The target was a bacterial DUF2203 domain-containing protein.

Target sequence: MSDPGFFPPRIFSLDEAEALLPQLRPILNVLSRARTQQAEAQRELSERYHGGRGNGHPVPGGELDRLHGAMDQAQEHIQESVAAITGLGCELKDPDRGMVDFRTVRDGRVVYLCWLMEEPRILFWHDLDGGFAGRQPL

Starting minibinder sequence: MSIEAILEELVKSGAPSKGTSRILSKLYEALNDDDDDDDDDDDGITFEELSSLFFYYWWKLFA

A model of the two together, with the target as the first chain:
Amino acid sequence: MSDPGFFPPRIFSLDEAEALLPQLRPILNVLSRARTQQAEAQRELSERYHGGRGNGHPVPGGELDRLHGAMDQAQEHIQESVAAITGLGCELKDPDRGMVDFRTVRDGRVVYLCWLMEEPRILFWHDLDGGFAGRQPL
Amino acid sequence: MSIEAILEELVKSGAPSKGTSRILSKLYEALNDDDDDDDDDDDGITFEELSSLFFYYWWKLFA
Repeated sequence: MSDPGFFPPRIFSLDEAEALLPQLRPILNVLSRARTQQAEAQRELSERYHGGRGNGHPVPGGELDRLHGAMDQAQEHIQESVAAITGLGCELKDPDRGMVDFRTVRDGRVVYLCWLMEEPRILFWHDLDGGFAGRQPL
Repeated sequence: MSIEAILEELVKSGAPSKGTSRILSKLYEALNDDDDDDDDDDDGITFEELSSLFFYYWWKLFA
């Protein structure tokens, strides 16, 4: 909230938000794959640490290097994807659902246009504090 | 300094992704290195749990 580079939240029309979806889809796909890769690397590293510690034998350094590299690479892709999404002025609310919100004005109030990546277009809105459960048809 | 504070500070440092996993593994080893009485059922934190907590704080701060 107090970051030196913070800009005011962008306000979208429906047409402006819809125009971003073709850019957002590939970013969200990269994000989804990177999060899966991150989770896999975390589990494998954890197994290596428990297994190696449990039997007293050293874990091969090359395998640990590969897993550490995979975990770091996944985080790099996640960080790049999130920065790309926020750079477009929209808000990633749920990476697992592919949920992206766009601030808009509706009936004199600021609300969110709400899009899930699986949806073909923006079909829903919710109040700023409503989240997925508060989604209503446009 | 609590683990939560250490992780939050690590996230705030804005460290690039390279090297983060190694830093977490060193922290993991430090947290589990001095467990001398482990006949109790209470396991220490796993690497998966520690790294997930780190990424949770990263997500809160940057996403």

All structures and effects on binding described here were computed, not measured by experiment.

## Variant 1

Thr20Ile, in the binder's second helix, left predicted affinity essentially unchanged. Either side chain only grazed target Asp72, suggesting that the position contributed little. The starting design remained the template.

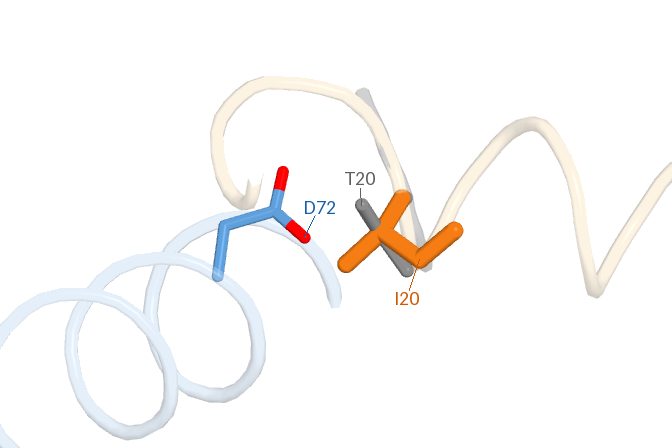
Thr20Ile beside target Asp72, with the old side chain gray, the new one orange and target residues blue. Only one of the repeated predictions is pictured each time, with dashes for its possible hydrogen bonds; some don't hold up in repeat predictions, and the text doesn't count them.

## Variant 2

Phe55Asp, in the binder's third helix, caused a large predicted loss. The phenyl ring had lain against target Gln38, Gln42, Met71 and Gln75, whereas the variant could not be placed reliably. A short, charged side chain probably could not cover that uncharged patch.

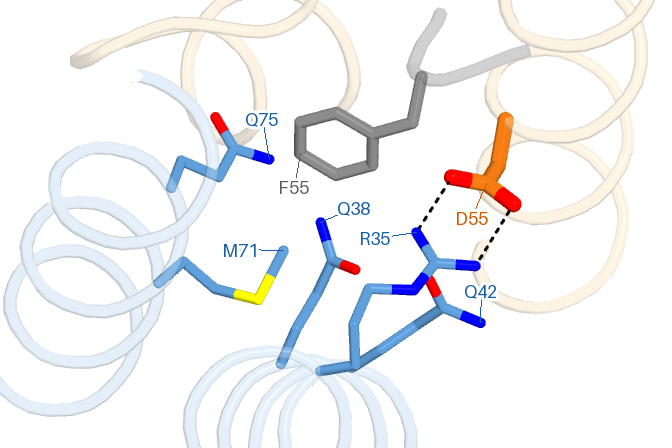
Phe55Asp with target Arg35, Gln38, Gln42, Met71 and Gln75.

## Variant 3

With Ser25Ala, in the second helix, predicted affinity rose. Alanine gave up serine's hydrogen bond to target Tyr49 but still rested against that residue, while binder Ser21 gained hydrogen bonds to target Asp72 and the backbone of His68. Alanine's preference for helices may have helped seat this segment. This variant became the template.

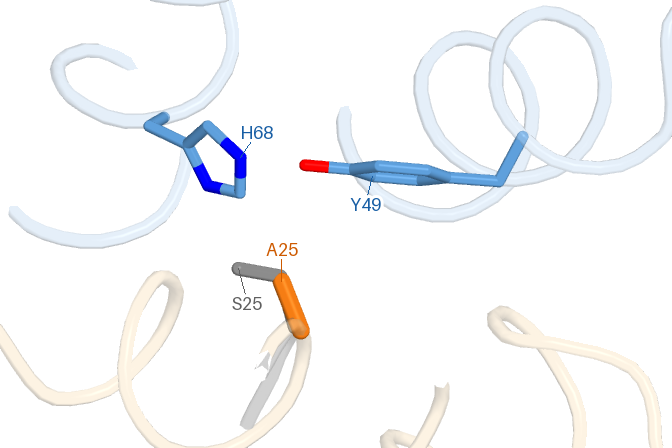
Ser25Ala with target Tyr49 and His68.

## Variant 4

Ser51Ile/Phe55Tyr lowered predicted affinity sharply. Ile51, in the third helix, reached target Met71 but could not keep serine's hydrogen bond to Gln42. Tyr55 retained only target Gln38 among the ring's former partners, and binder Phe47 lost target Met71. Either enlarged side chain might have crowded the site.

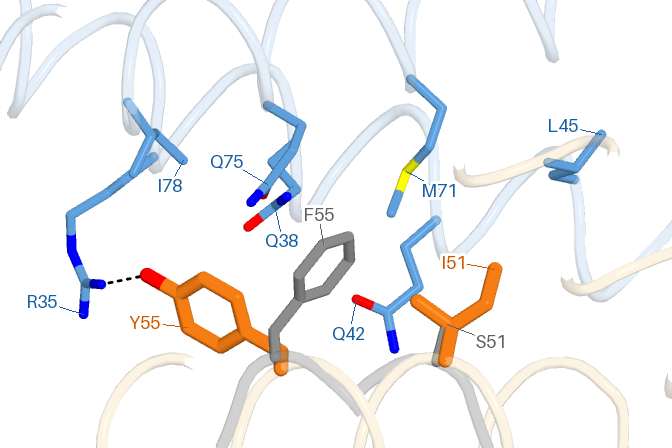
Ser51Ile/Phe55Tyr with target Arg35, Gln38, Gln42, Leu45, Met71, Gln75 and Ile78.

## Variant 5

Thr46Ser made no appreciable difference to predicted affinity. This binder loop residue only brushed target Ser46 before and after, so threonine's methyl group appeared dispensable. The change was not kept.

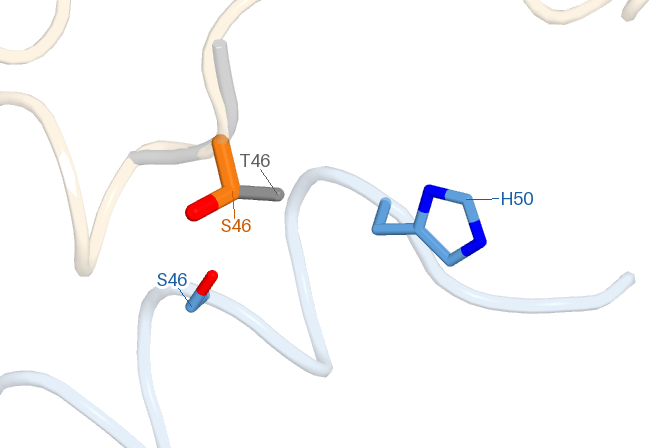
Thr46Ser near target Ser46 and His50.

## Variant 6

A large predicted loss followed Ser21Ala/Ser52Asn. Ala21 still sat against target His68 and Met71 and kept its backbone bond to Asp72, but the hydroxyl's hydrogen bonds to His68 and Asp72 were gone. Asn52 preserved a hydrogen bond to target Gln42. The missing hydroxyl seemed the likelier cause, although neither change was tested alone.

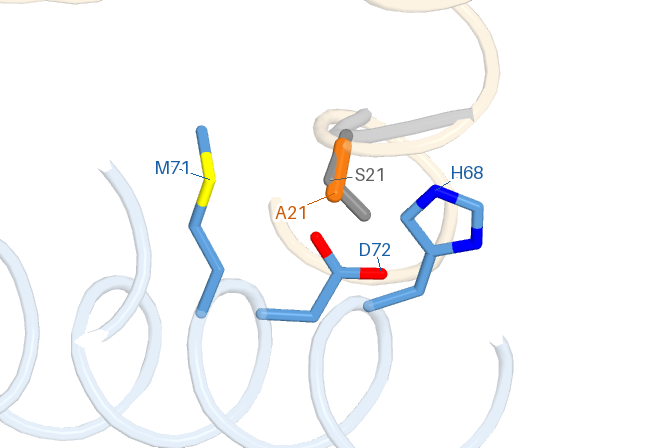
Ser21Ala with target His68, Met71 and Asp72.

## Variant 7

Predicted affinity fell with Phe55Leu. Leucine held on to target Gln38 but no longer packed against Gln42, Met71 or Gln75. Hydrophobicity alone was apparently insufficient without the reach and flat face of the ring.

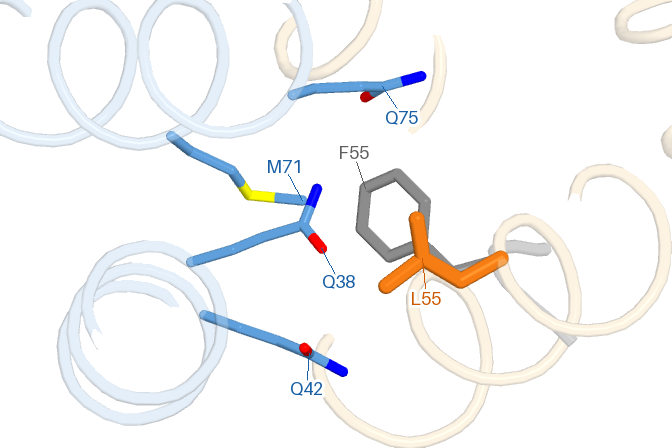
Phe55Leu with target Gln38, Gln42, Met71 and Gln75.

## Variant 8

Glu48Phe, in the third helix, was about neutral for predicted affinity. Like glutamate, phenylalanine lay against target Gln42 and Arg43 and bonded to Ser46 through its backbone, though the backbone bond to Gln42 disappeared. The negative charge therefore seemed unnecessary. The template kept Glu48.

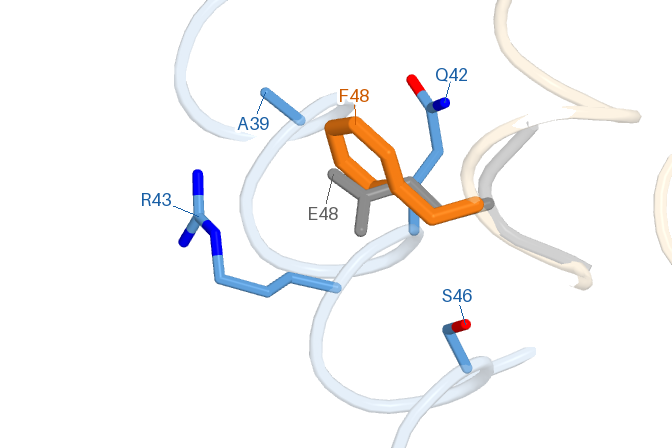
Glu48Phe with target Ala39, Gln42, Arg43 and Ser46.

## Variant 9

Ile45Val/Phe47Leu produced a large predicted loss. Binder loop position 45 had no consistent target contact in either form. Leu47, in the third helix, kept target Leu45, Ser46 and Tyr49 but fell short of Met71, and binder Ser21 lost part of its hold on target His68 and Asp72. New contacts elsewhere suggested a shifted pose, possibly caused by losing the ring.

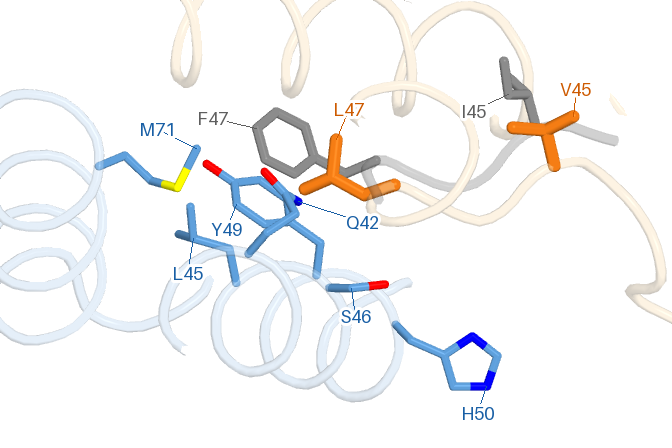
Ile45Val/Phe47Leu with target Gln42, Leu45, Ser46, Tyr49, His50 and Met71.

## Variant 10

With Tyr28Arg/Glu48Asp, predicted affinity dropped steeply. In the template, binder Tyr28 had leaned on target Tyr49 from the second helix, and binder Glu48 on target Gln42 and Arg43. The variant's binding mode was uncertain, so neither the lost aromatic ring nor the shortened acid could be singled out.

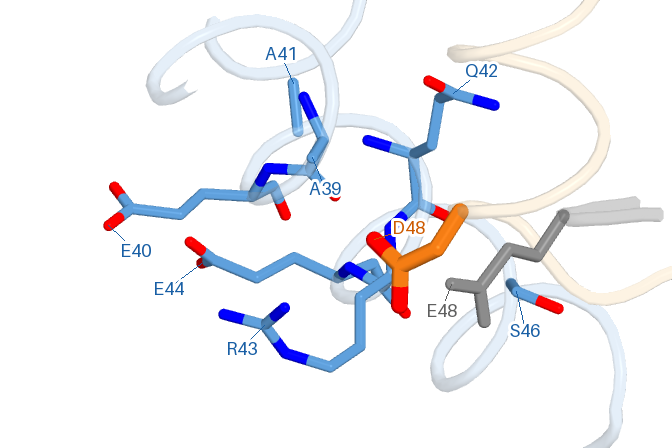
Glu48Asp, laid onto the earlier design's pose, with target Ala39 through Glu44 and Ser46.

## Variant 11

Tyr28Asp/Phe55Val led to a large predicted loss. The changes removed the rings facing target Tyr49 and the patch around Met71, and no dependable pose emerged. Since leucine had already been inadequate at binder position 55, the smaller valine plausibly contributed.

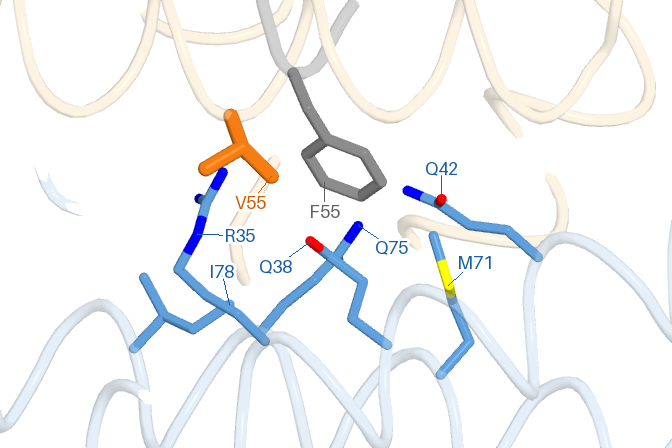
Phe55Val with target Arg35, Gln38, Gln42, Met71, Gln75 and Ile78.

## Variant 12

Ser51Asn reduced predicted affinity greatly. Asparagine still touched target Gln42 but did not hydrogen-bond to it. Binder Phe47 also lost target Met71, and binder Ser21 lost hydrogen bonds to target His68 and Asp72. As with isoleucine, the position seemed too tight for a larger side chain, even a polar one.

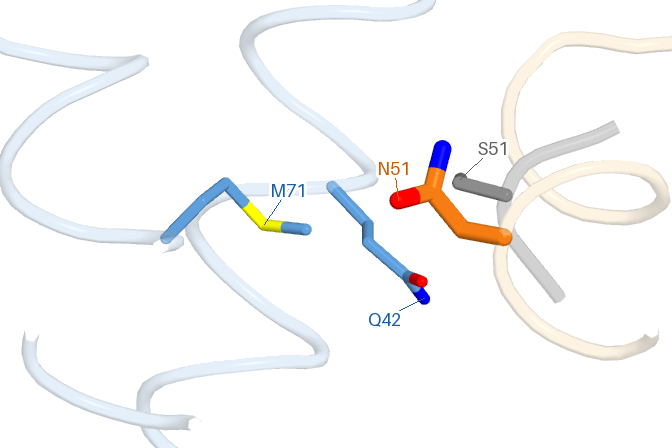
Ser51Asn with target Gln42 and Met71.

## Variant 13

For Ala25Gly/Thr46Val, the predicted loss was large. Gly25 only skimmed target Tyr49, against which alanine had packed, and binder Ser21's hydrogen bonds were rearranged. Val46 stayed as marginal as threonine. Glycine's missing methyl group and tendency to loosen helices offered a plausible explanation, though the changes were not separated.

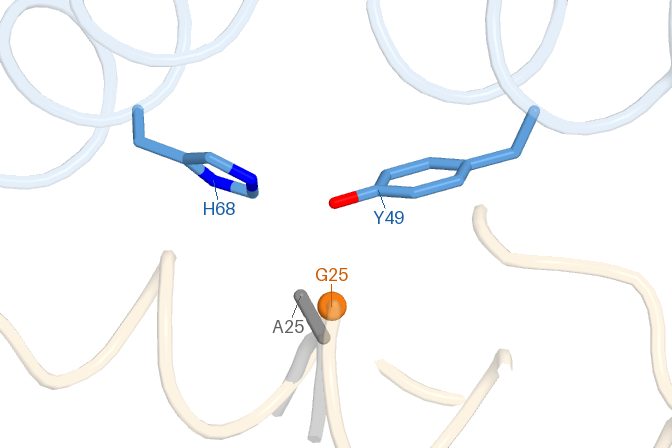
Ala25Gly with target Tyr49 and His68.

## Variant 14

Ser17Phe, in the loop before the second helix, lowered predicted affinity. The template's serine had grazed target Asp72, and the ring merely grazed Gln79 instead. These faint contacts did not explain the loss.

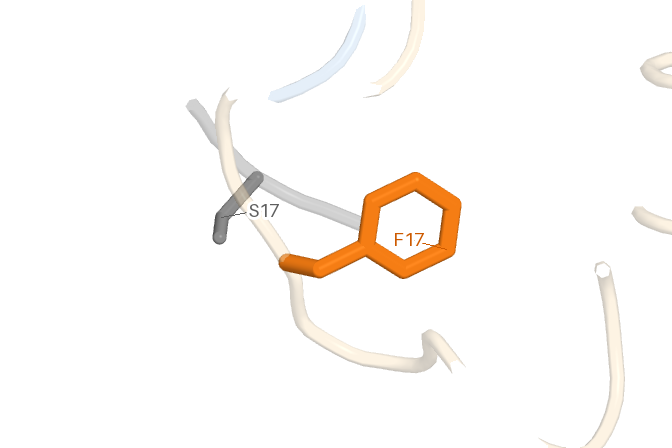
Ser17Phe, with no target residue close enough to be drawn.

## Variant 15

Ser17Pro/Ala63Val gave a predicted gain. Pro17 settled against target Gln75, Glu76 and Gln79, and its ring may have stiffened the loop. At the binder's C-terminus, Val63 packed against target Val82, which alanine had scarcely reached. Either change could have supplied the benefit, and both entered the template.

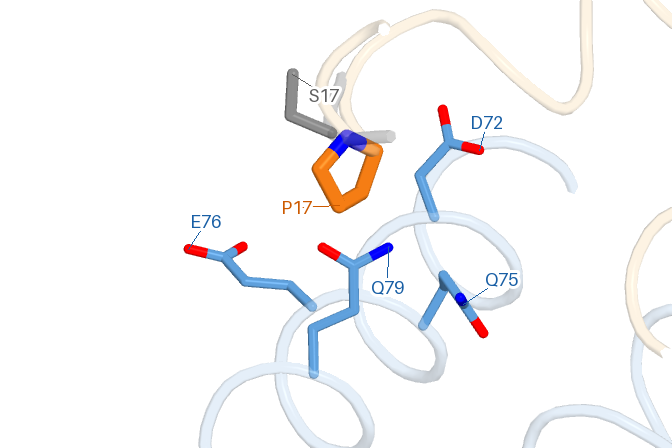
Ser17Pro with target Asp72, Gln75, Glu76 and Gln79.

## Variant 16

Predicted affinity declined with Lys18Gly. This binder loop position made only glancing contact with target Asp72 either way, leaving the result unexplained by contacts. Greater flexibility or the loss of a positive charge near that acid might have mattered.

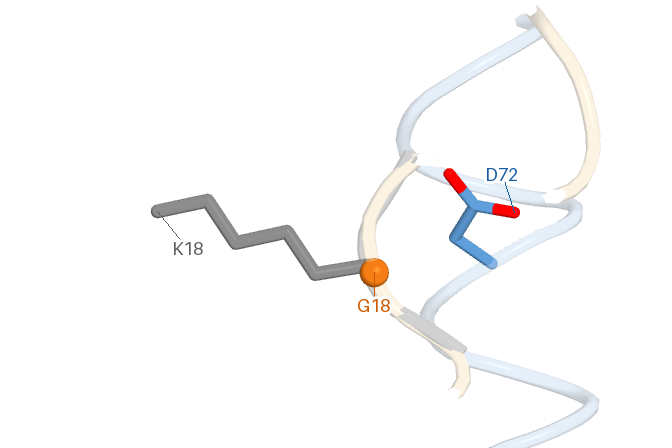
Lys18Gly near target Asp72.

## Variant 17

Asp43Pro/Phe55Asp brought a steep fall in predicted affinity. Binder loop position 43 made no lasting target contact before or after. Asp55 gave up the ring's packing and only brushed target Arg35 and Gln38, while binder Ser21 and Ser51 lost hydrogen bonds. This resembled the large predicted loss from Phe55Asp alone.

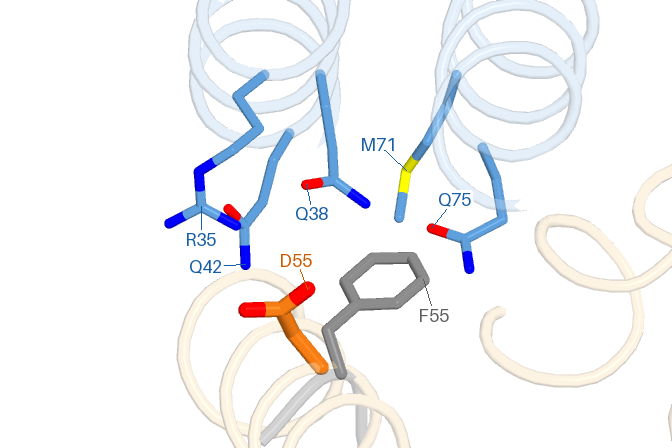
Phe55Asp with target Arg35, Gln38, Gln42, Met71 and Gln75.

## Variant 18

Thr20Ile/Phe55Asp resulted in a predicted loss. Ile20, like threonine, hardly met target Asp72. This time Asp55 hydrogen-bonded to target Gln38 and Gln42, but binder Glu48, Ser51 and Ser52 all lost their hydrogen bonds to Gln42. The new polar contacts apparently could not replace those bonds and the ring's packing.

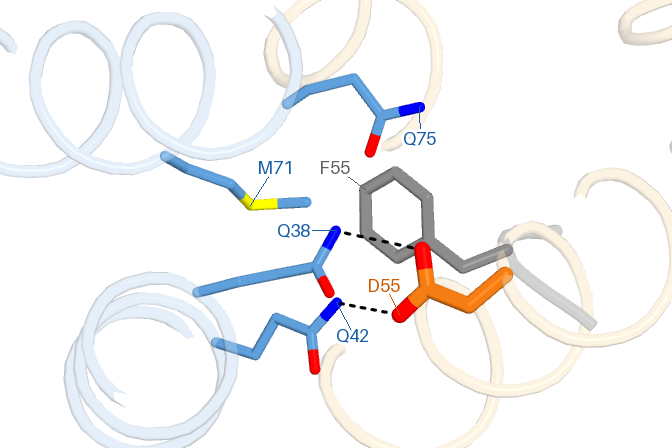
Phe55Asp with target Gln38, Gln42, Met71 and Gln75.

## Final design

Variant 15, carrying Ser17Pro/Ser25Ala/Ala63Val relative to the start, was the best overall. Its interface was modelled with confidence, and its predicted affinity was far above that of the starting design.

Final sequence: MSIEAILEELVKSGAPPKGTSRILAKLYEALNDDDDDDDDDDDGITFEELSSLFFYYWWKLFV

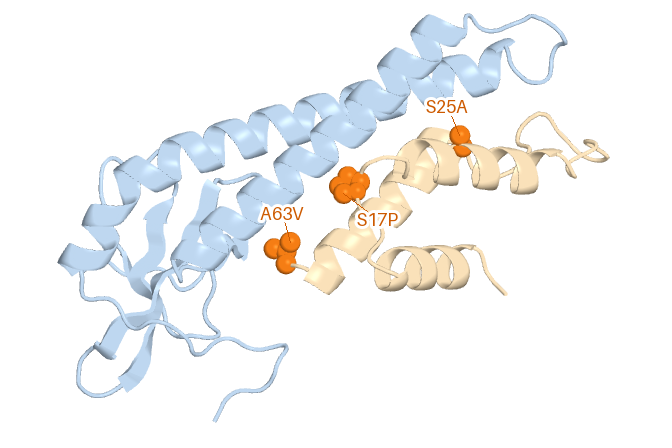
The final complex, with the target pale blue, the binder pale orange and side chains that differ from the start as orange spheres.

## What the target wants

The predictions favored aromatic packing on the target's helices, flanked by small hydrogen-bonding residues. Binder Phe55 covered target Gln38, Gln42, Met71 and Gln75, and every variant replacing it lost predicted affinity. Binder Phe47 spanned target Leu45, Tyr49 and Met71, and binder Tyr28 also met Tyr49, although both were replaced only alongside other changes. Serine suited binder position 51, facing target Gln42, and apparently position 21, facing target His68 and Asp72.

Compact nonpolar residues were favored at the margins: binder Ala25 against target Tyr49 and, as a pair, binder Pro17 and Val63 near target Gln79 and Val82. Binder Trp58 and Trp59 covered the hydrophobic surface around target Val82, and binder Arg22 formed a salt bridge with target Asp65, but these were never varied. Binder positions 20, 46 and 48 each tolerated a substitution without predicted benefit.

In the binder, the predictions argued against a smaller or charged residue at 55, a larger one at 51, phenylalanine at 17, and glycine at 18 or, less certainly, at 25.